Mutations in a minibinder against bacterial aspartate dehydrogenase

A phenylalanine juts from a helix near the start of the target, a bacterial aspartate dehydrogenase (possibly a single domain of it), and a 69-residue, three-helix minibinder gathers hydrophobic side chains around its ring. Nothing here comes from a binding experiment: every structure and outcome is a prediction.

Target sequence: MKFVEKISQKFSKHEKQYDSNCEEPVIRCSICTGEQVAGFLNLSTGKFEEVMLIRTSQDLENFQSEYGITGTIKKIY

Starting binder: SPPTKEDVADAIDEFLDVVSSAMIKMMVYERLMDIFEKYEKGEGISEEEAYRRGYNILMTHIAIARALN

Structure prediction before any mutation:
Amino acid sequence: MKFVEKISQKFSKHEKQYDSNCEEPVIRCSICTGEQVAGFLNLSTGKFEEVMLIRTSQDLENFQSEYGITGTIKKIY
Amino acid sequence: SPPTKEDVADAIDEFLDVVSSAMIKMMVYERLMDIFEKYEKGEGISEEEAYRRGYNILMTHIAIARALN
């Protein structure tokens, strides 16, 4: 079996659909430190999973382009 | 020593165990497939480089998930 087939099988086995309807991109902002973390909020569970720190406008642009985000990203605290 | 095929396979298992976001999983899957499809087509990525890149992507996301939880 080719390794690409093995990768695909592992991701399929753990597949809950690649369905973005239940996730929203957000930036979480710390009131205490001012730190901003981009990530995804699961709208069904309320779980936030972090992707990267946002220190510059370039970081924000990288996050948006990597995930194909074209709209305004909501900030949460 | 460079990561082996088994090291990357184990890292995929750990990544899928600690990360639940469909968007993060999709992005990592696409990056891994891009790397390994290029390697298998002979498009300028060595075996060592493919496993190193794949391992680093996976370990970066595992570290983020574990440090921020």
């Amino acid at each position: 079996m080719k390794f690409v087939e093995k990768i695909s099988q592992k991701f399929s086995k753990h597949e809950k659909q690649y369905d973005s309807n239940c996730e929203e991109p957000v930036i979480r902002c710390s009131i205490c430190t001012g730190e901003q973390v981009a990530g995804f909020l699961n709208l069904s569970t309320g779980k936030f999973e972090e992707v990267m720190l946002i220190r510059t406008s370039q970081d924000l642009e990288n996050f948006q382009s990597e995930y194909g985000i074209t709209g305004t990203i909501k900030k949460i605290y | 020593s460079p990561p082996t095929k088994e090291d990357v396979a184990d890292a995929i298992d750990e990544f899928l165990d600690v990360v639940s976001s469909a968007m993060i999983k999709m992005m990592v899957y696409e990056r891994l497939m891009d790397i390994f499809e290029k390697y298998e087509k002979g498009e300028g990525i060595s075996e060592e480089e493919a496993y190193r890149r794949g391992y680093n992507i996976l370990m970066t996301h595992i570290a983020i998930a574990r440090a921020l939880n």

That phenylalanine is target F11, which shares a helical face with F3, V4 and I7. Binder helices 1 and 2 cover this face at the start. The loop between them and the beginning of helix 2 meet a second patch, where target E23 and E49 lie near F40, V51 and Y67. Binder helix 3 reaches target F3 and E50. Each design is made from the best one so far, the incumbent, and compared with it.

1. M33->V ranks about level with the starting binder. In helix 2, the methionine lies against target V4 and I7, whereas the shorter, branched valine reaches only V4. The contact with I7 seems dispensable from this position, perhaps because binder Y29, L32 and F36 also cover that residue. The start remains the incumbent.

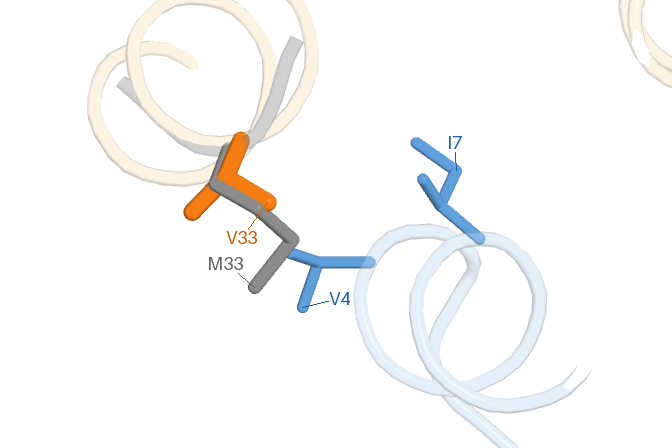
Binder M33->V beside target V4 and I7, with the old side chain gray, the new one orange and target residues blue, as in all the close-ups. These views use one predicted model apiece and draw its polar contacts as dashes; the description keeps to bonds found in a majority of the models.

2. V18->M/M33->L/E40->D/L68->M ranks higher. Near the end of helix 3, M68 keeps the leucine's contact with target E50 and also reaches F48. In helix 2, L33 and D40 only graze the target's N-terminal region, where their predecessors sit more closely, while binder F36 gains target V4. Position 18 brushes target E49 before and after. The longer reach of M68 may help, but no mutation is isolated here. All four carry forward.

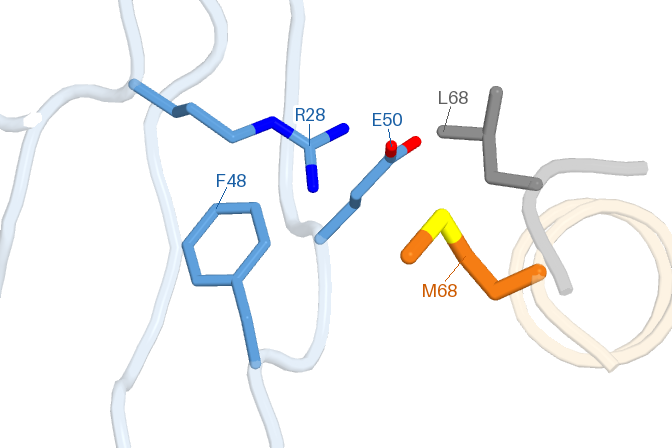
Binder L68->M with target R28, F48 and E50.

3. With M23->A, the design ranks lower. Near the start of helix 2, M23 hydrogen-bonds through the backbone to target E23 and rests against F40 and Y67. Alanine keeps the same partners, so no missing partner explains the drop. A methyl group probably fills much less of the space beside those aromatic rings than methionine does. M23 stays.

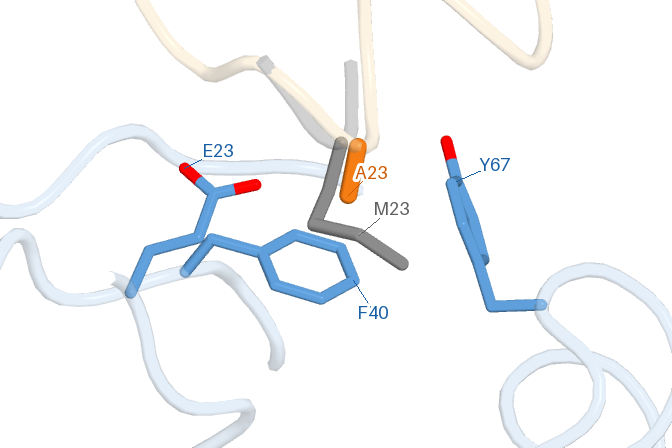
Binder M23->A among target E23, F40 and Y67.

4. D13->N leaves the ranking essentially unchanged. The helix 1 aspartate forms a salt bridge with target K10, and the neutral amide replaces it with a hydrogen bond to the same lysine. A polar partner appears to be enough here, with or without a charge. The incumbent keeps D13.

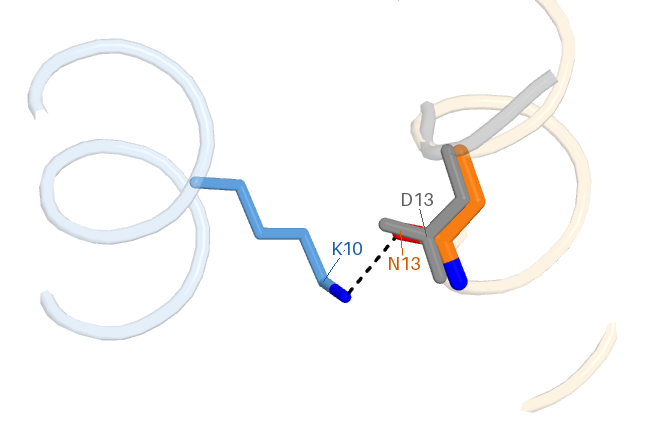
Binder D13->N next to target K10.

5. The design carrying L16->A ranks lower. From helix 1, leucine spans target K10, F11 and H14, while alanine only skims K10. Binder I12 and F15 also lose target F11, and Y29 loses its hydrogen bond to target S8. New contacts from I12 to target F3 and K6, and a salt bridge from D13 to K6, do not compensate. Leucine's bulk seems to keep the helix seated around F11, and it is retained.

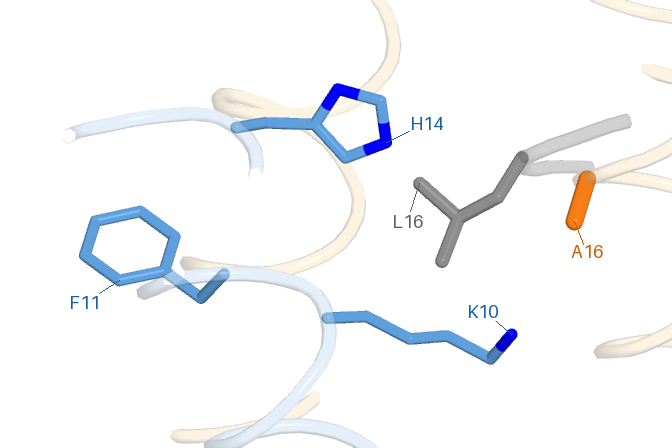
Binder L16->A with target K10, F11 and H14.

6. S21->D ranks far lower. This loop serine hydrogen-bonds to target E23 and lies against E49, to which it also makes a backbone hydrogen bond. The mutant cannot be placed reliably on the target, so its contacts are unknown. A likely cause is repulsion, since aspartate would put a negative charge between two glutamates where a small hydrogen-bond donor sits. The incumbent stands.

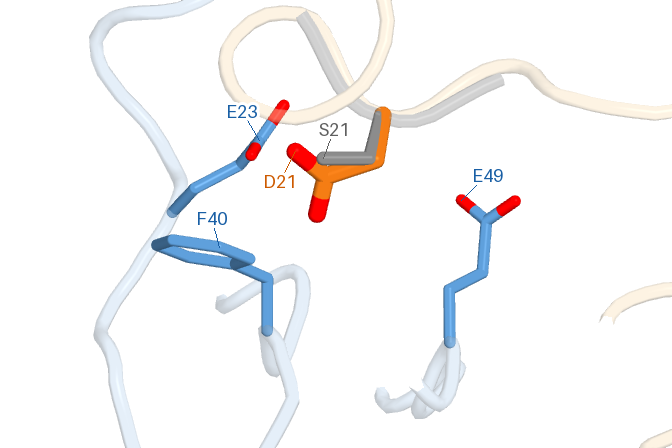
Binder S21->D laid onto the earlier design's pose, with target E23, F40 and E49.

7. After Y29->Q, the rank is much the same. The helix 2 tyrosine lies across target I7, S8 and F11 and hydrogen-bonds to S8. Glutamine keeps only F11, while binder L33 settles against target I7. That added contact may offset part of the loss, or the ring may contribute less than its spread suggests. Y29 remains.

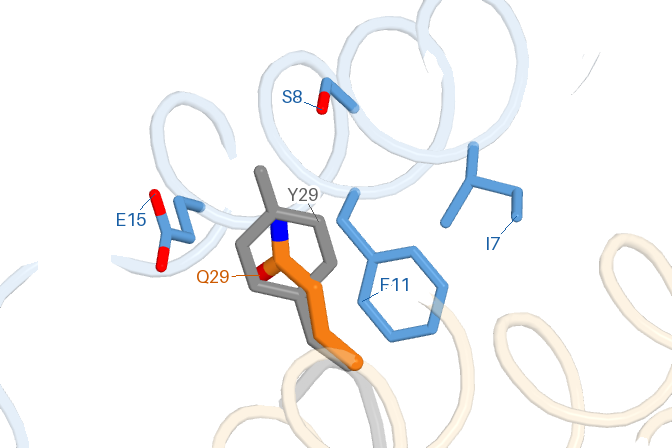
Binder Y29->Q near target I7, S8, F11 and E15.

8. K25->L ranks higher and becomes the incumbent. Both side chains, early in helix 2, lean on target Y18, so the partner alone does not explain the gain. Leucine plausibly offers the aromatic ring a better nonpolar surface, with less flexibility to give up and no charge to keep solvated.

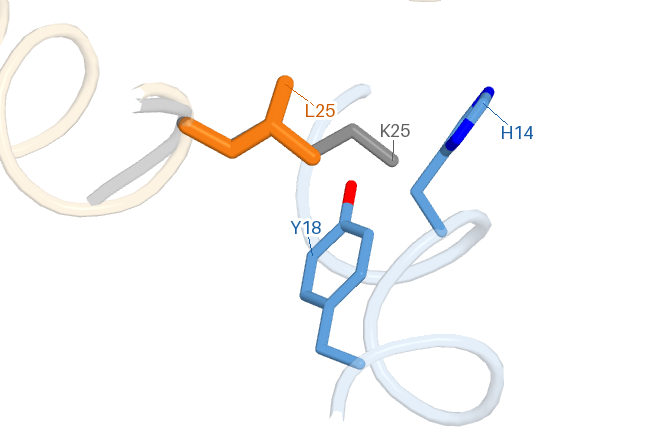
Binder K25->L beside target H14 and Y18.

9. With M23->K, the design ranks far lower. Lysine retains the backbone hydrogen bond to target E23 and the contacts with E23 and F40, but loses Y67. Elsewhere, binder V19 gains a backbone hydrogen bond to target Y18 and L25 reaches target F11, without rescuing the design. Taken with the alanine result, this suggests that position 23 needs both bulk and nonpolar character, a charge being costly beside the aromatic rings. Methionine is kept.

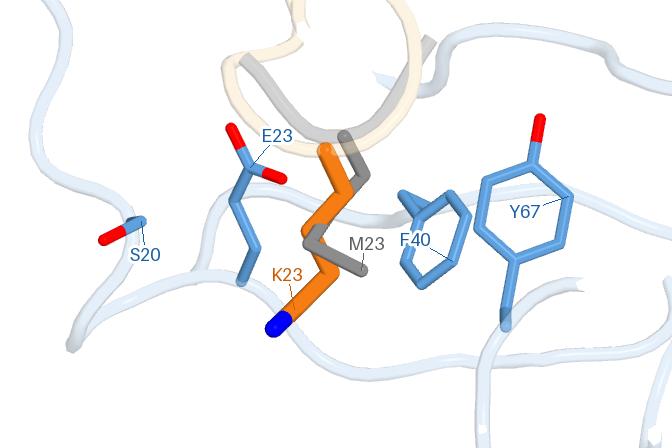
Binder M23->K with target S20, E23, F40 and Y67.

10. A9->G/M23->V/L25->K/D40->E ranks far lower than the incumbent. V23 still meets target F40 and Y67 but loses E23, including the backbone hydrogen bond. K25 and binder A22 both come away from target Y18, and G9 in helix 1 loosens the contact with target F3. E40 regains target K2 and V4, while binder E37 replaces F36 against V4. The losses early in helix 2 are plausible causes, as is glycine's poor fit to a helix, but their shares cannot be separated. None of these mutations is adopted.

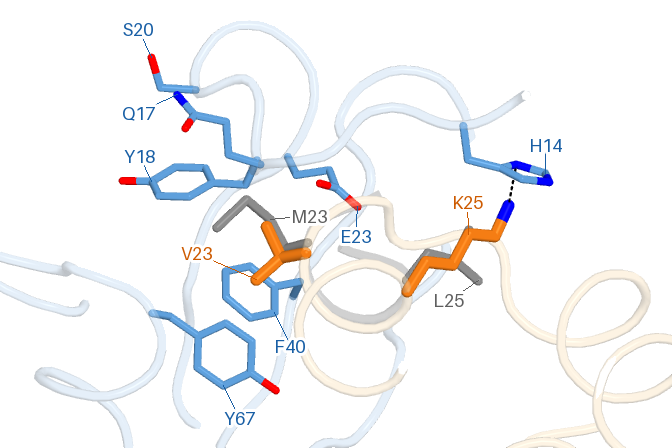
Binder M23->V/L25->K with target H14, Q17, Y18, S20, E23, F40 and Y67.

11. The combination D13->I/S21->Y/A22->M/I64->T ranks far lower. In the incumbent, D13 pairs with target K10, S21 bonds to target E23 and E49, A22 tucks against target Y18 and S20, and I64 meets target E50. No dependable arrangement emerges for the mutant. Large side chains at 21 and 22 could crowd a close backbone approach, and isoleucine cannot form the salt bridge, though no single cause is established. The set is dropped.

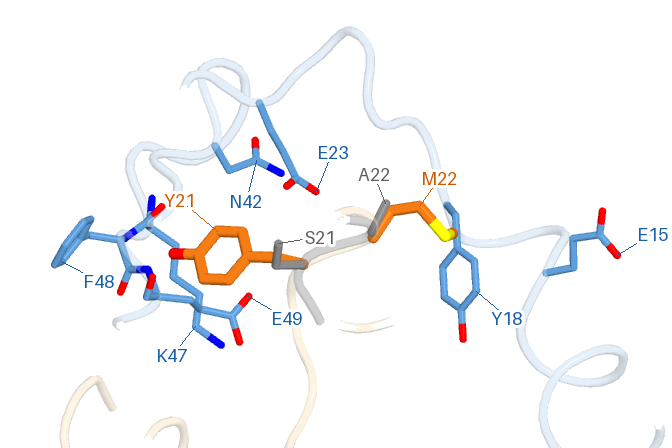
Binder S21->Y/A22->M laid onto the earlier design's pose, with target E15, Y18, E23, N42, K47, F48 and E49.

12. Y51->L ranks on a par with the incumbent. The helix 3 tyrosine rests against target F3, which leucine scarcely reaches. Binder A9 also loses F3, while I12 gains target I7. This end of the interface apparently tolerates thinner coverage of F3, at least with some repacking nearby. Y51 stays.

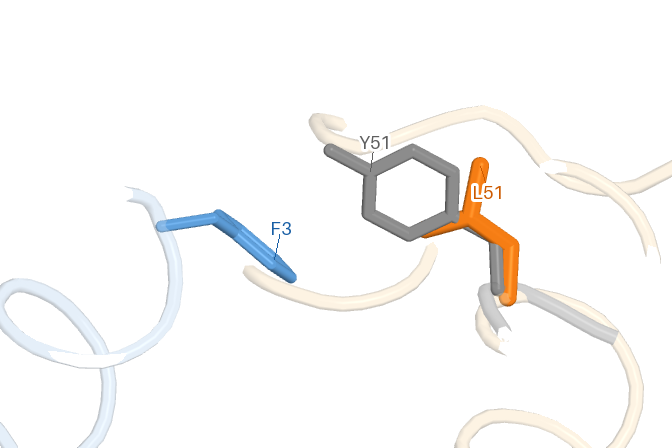
Binder Y51->L beside target F3.

13. E6->K makes no real difference to the rank. Neither side chain, early in helix 1, holds a lasting contact with the target, which probably explains why reversing the charge is tolerated. A backbone hydrogen bond appears between binder L16 and target H14 without evident benefit. The incumbent keeps E6.

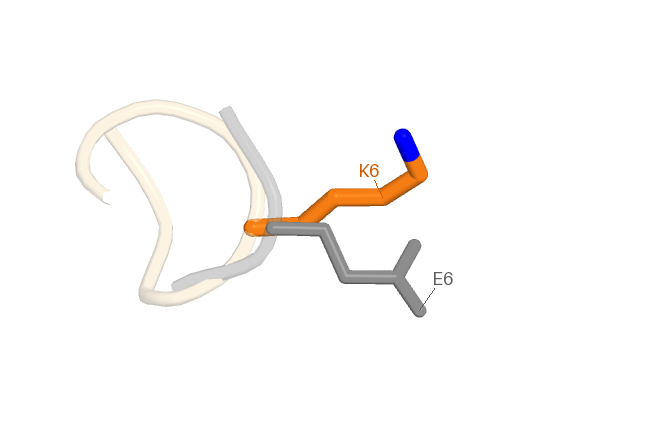
Binder E6->K, with no target residue close enough to be drawn.

14. With M68->Q, the design ranks higher. In the incumbent, the methionine lies against target E49 and E50. Glutamine still rests on E50 and adds hydrogen bonds to the backbone of target F48 and E50. Its amide can both donate and accept, which likely suits exposed strand backbone better than methionine or the original leucine. Elsewhere, binder L16 gains a backbone hydrogen bond to target H14, and A22 loses target Y18. Q68 carries forward.

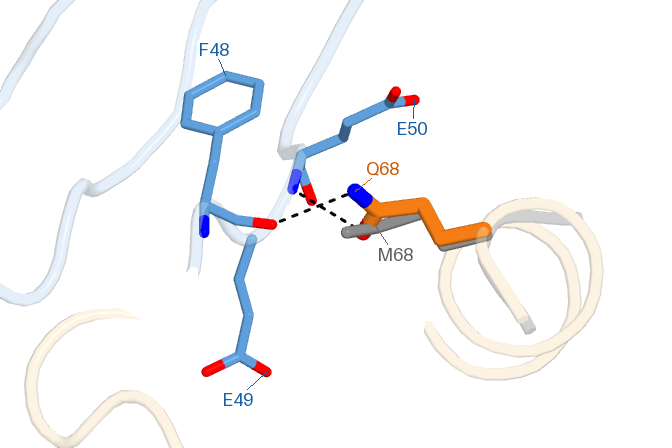
Binder M68->Q along target F48, E49 and E50.

15. I12->T/F15->Y/M27->F/L32->I ranks far lower. Binder I12, F15 and L32 all touch target F11 in the incumbent, and M27 lies against target E66 and Y67. The mutant's placement is too uncertain to give new contacts. Adding hydroxyls and changing the branching around F11 may spoil that hydrophobic cluster, while a rigid ring at 27 may fit poorly. Any of these could contribute, and none is kept.

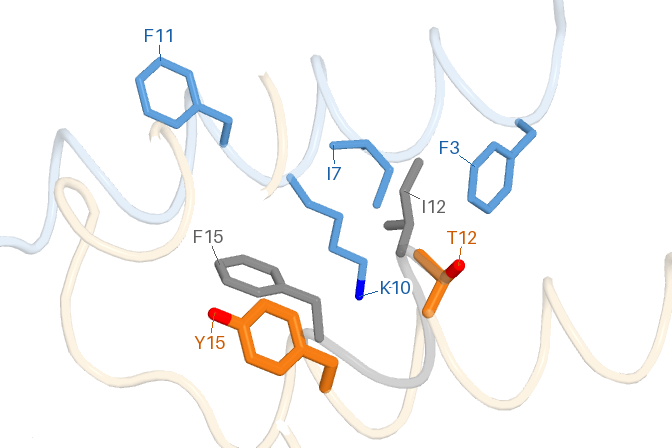
Binder I12->T/F15->Y with target F3, I7, K10 and F11.

16. The rank holds roughly steady with S20->T. The binder's loop serine hydrogen-bonds to target K47 and E49 and has a backbone hydrogen bond to E49. Threonine, which also carries a hydroxyl, preserves the bonds to E49 but loses K47, while binder A22 regains target Y18. The K47 bond thus looks expendable. Serine stays in the incumbent.

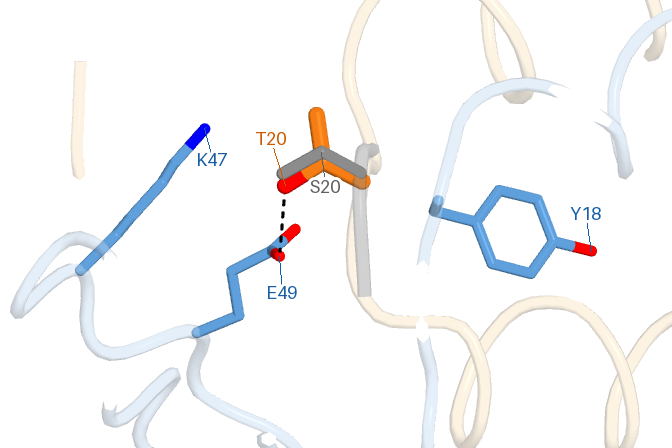
Binder S20->T near target Y18, K47 and E49.

17. P2->V/S20->T/S21->D/M27->A ranks far lower, and the modelled complex is too uncertain to interpret. Binder P2 has no stable target contact to lose, and T20 is tolerated alone. Alanine at 27 would shrink the surface offered to target E66 and Y67. S21->D already causes a large drop alone, so its charge near target E23 and E49 is probably sufficient, though the other mutations may add to the effect. The incumbent is unchanged.

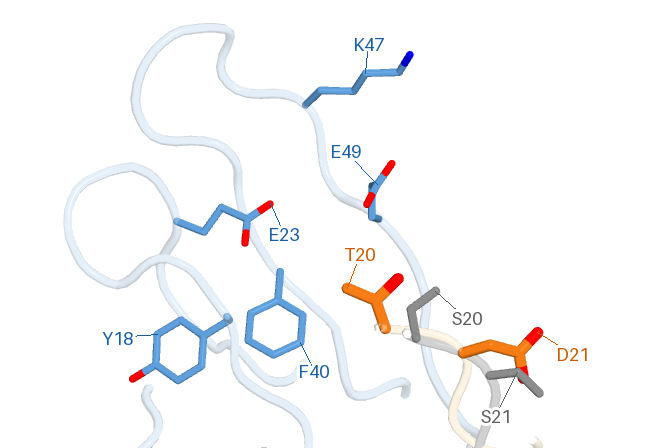
Binder S20->T/S21->D with target Y18, E23, F40, K47 and E49.

The best overall is design 14, which carries V18->M/K25->L/M33->L/E40->D/L68->Q relative to the start. It ranks far higher than the starting binder, and its interface is predicted with confidence.

Final binder: SPPTKEDVADAIDEFLDMVSSAMILMMVYERLLDIFEKYDKGEGISEEEAYRRGYNILMTHIAIARAQN

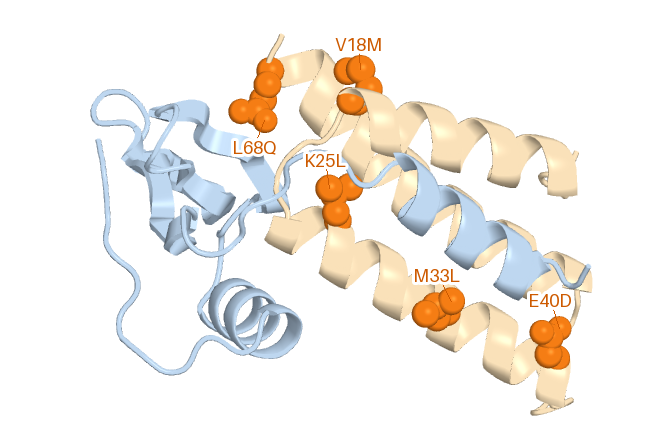
The whole final complex, with the target pale blue, the binder pale orange and the side chains that differ from the start as orange spheres.

Along the target's helical face, the predictions favor a hydrophobic cluster around F11, supplied by binder I12, F15, L16 and L32. The case for a bulky side chain is direct at position 16, while the other three are only tested together. Nearby binder positions 13, 29, 33 and 51 each tolerate a substitution that weakens or removes a contact.

At the second patch, the predictions favor a small, neutral hydrogen-bond donor at binder 21, between target E23 and E49, and accept either serine or threonine at 20. Binder 23 does best with a long nonpolar side chain against target F40 and Y67. Leucine is preferred to lysine at binder 25, beside target Y18, and glutamine to methionine at 68, where its amide meets the backbone of target F48 and E50. The changes to avoid, for predicted binding, are a negative charge at binder 21, a positive charge at 23, and trimming 16 or 23 to alanine. Enlarging 21 and 22 or adding polarity around target F11 also looks unfavorable, though that rests on combined mutations alone.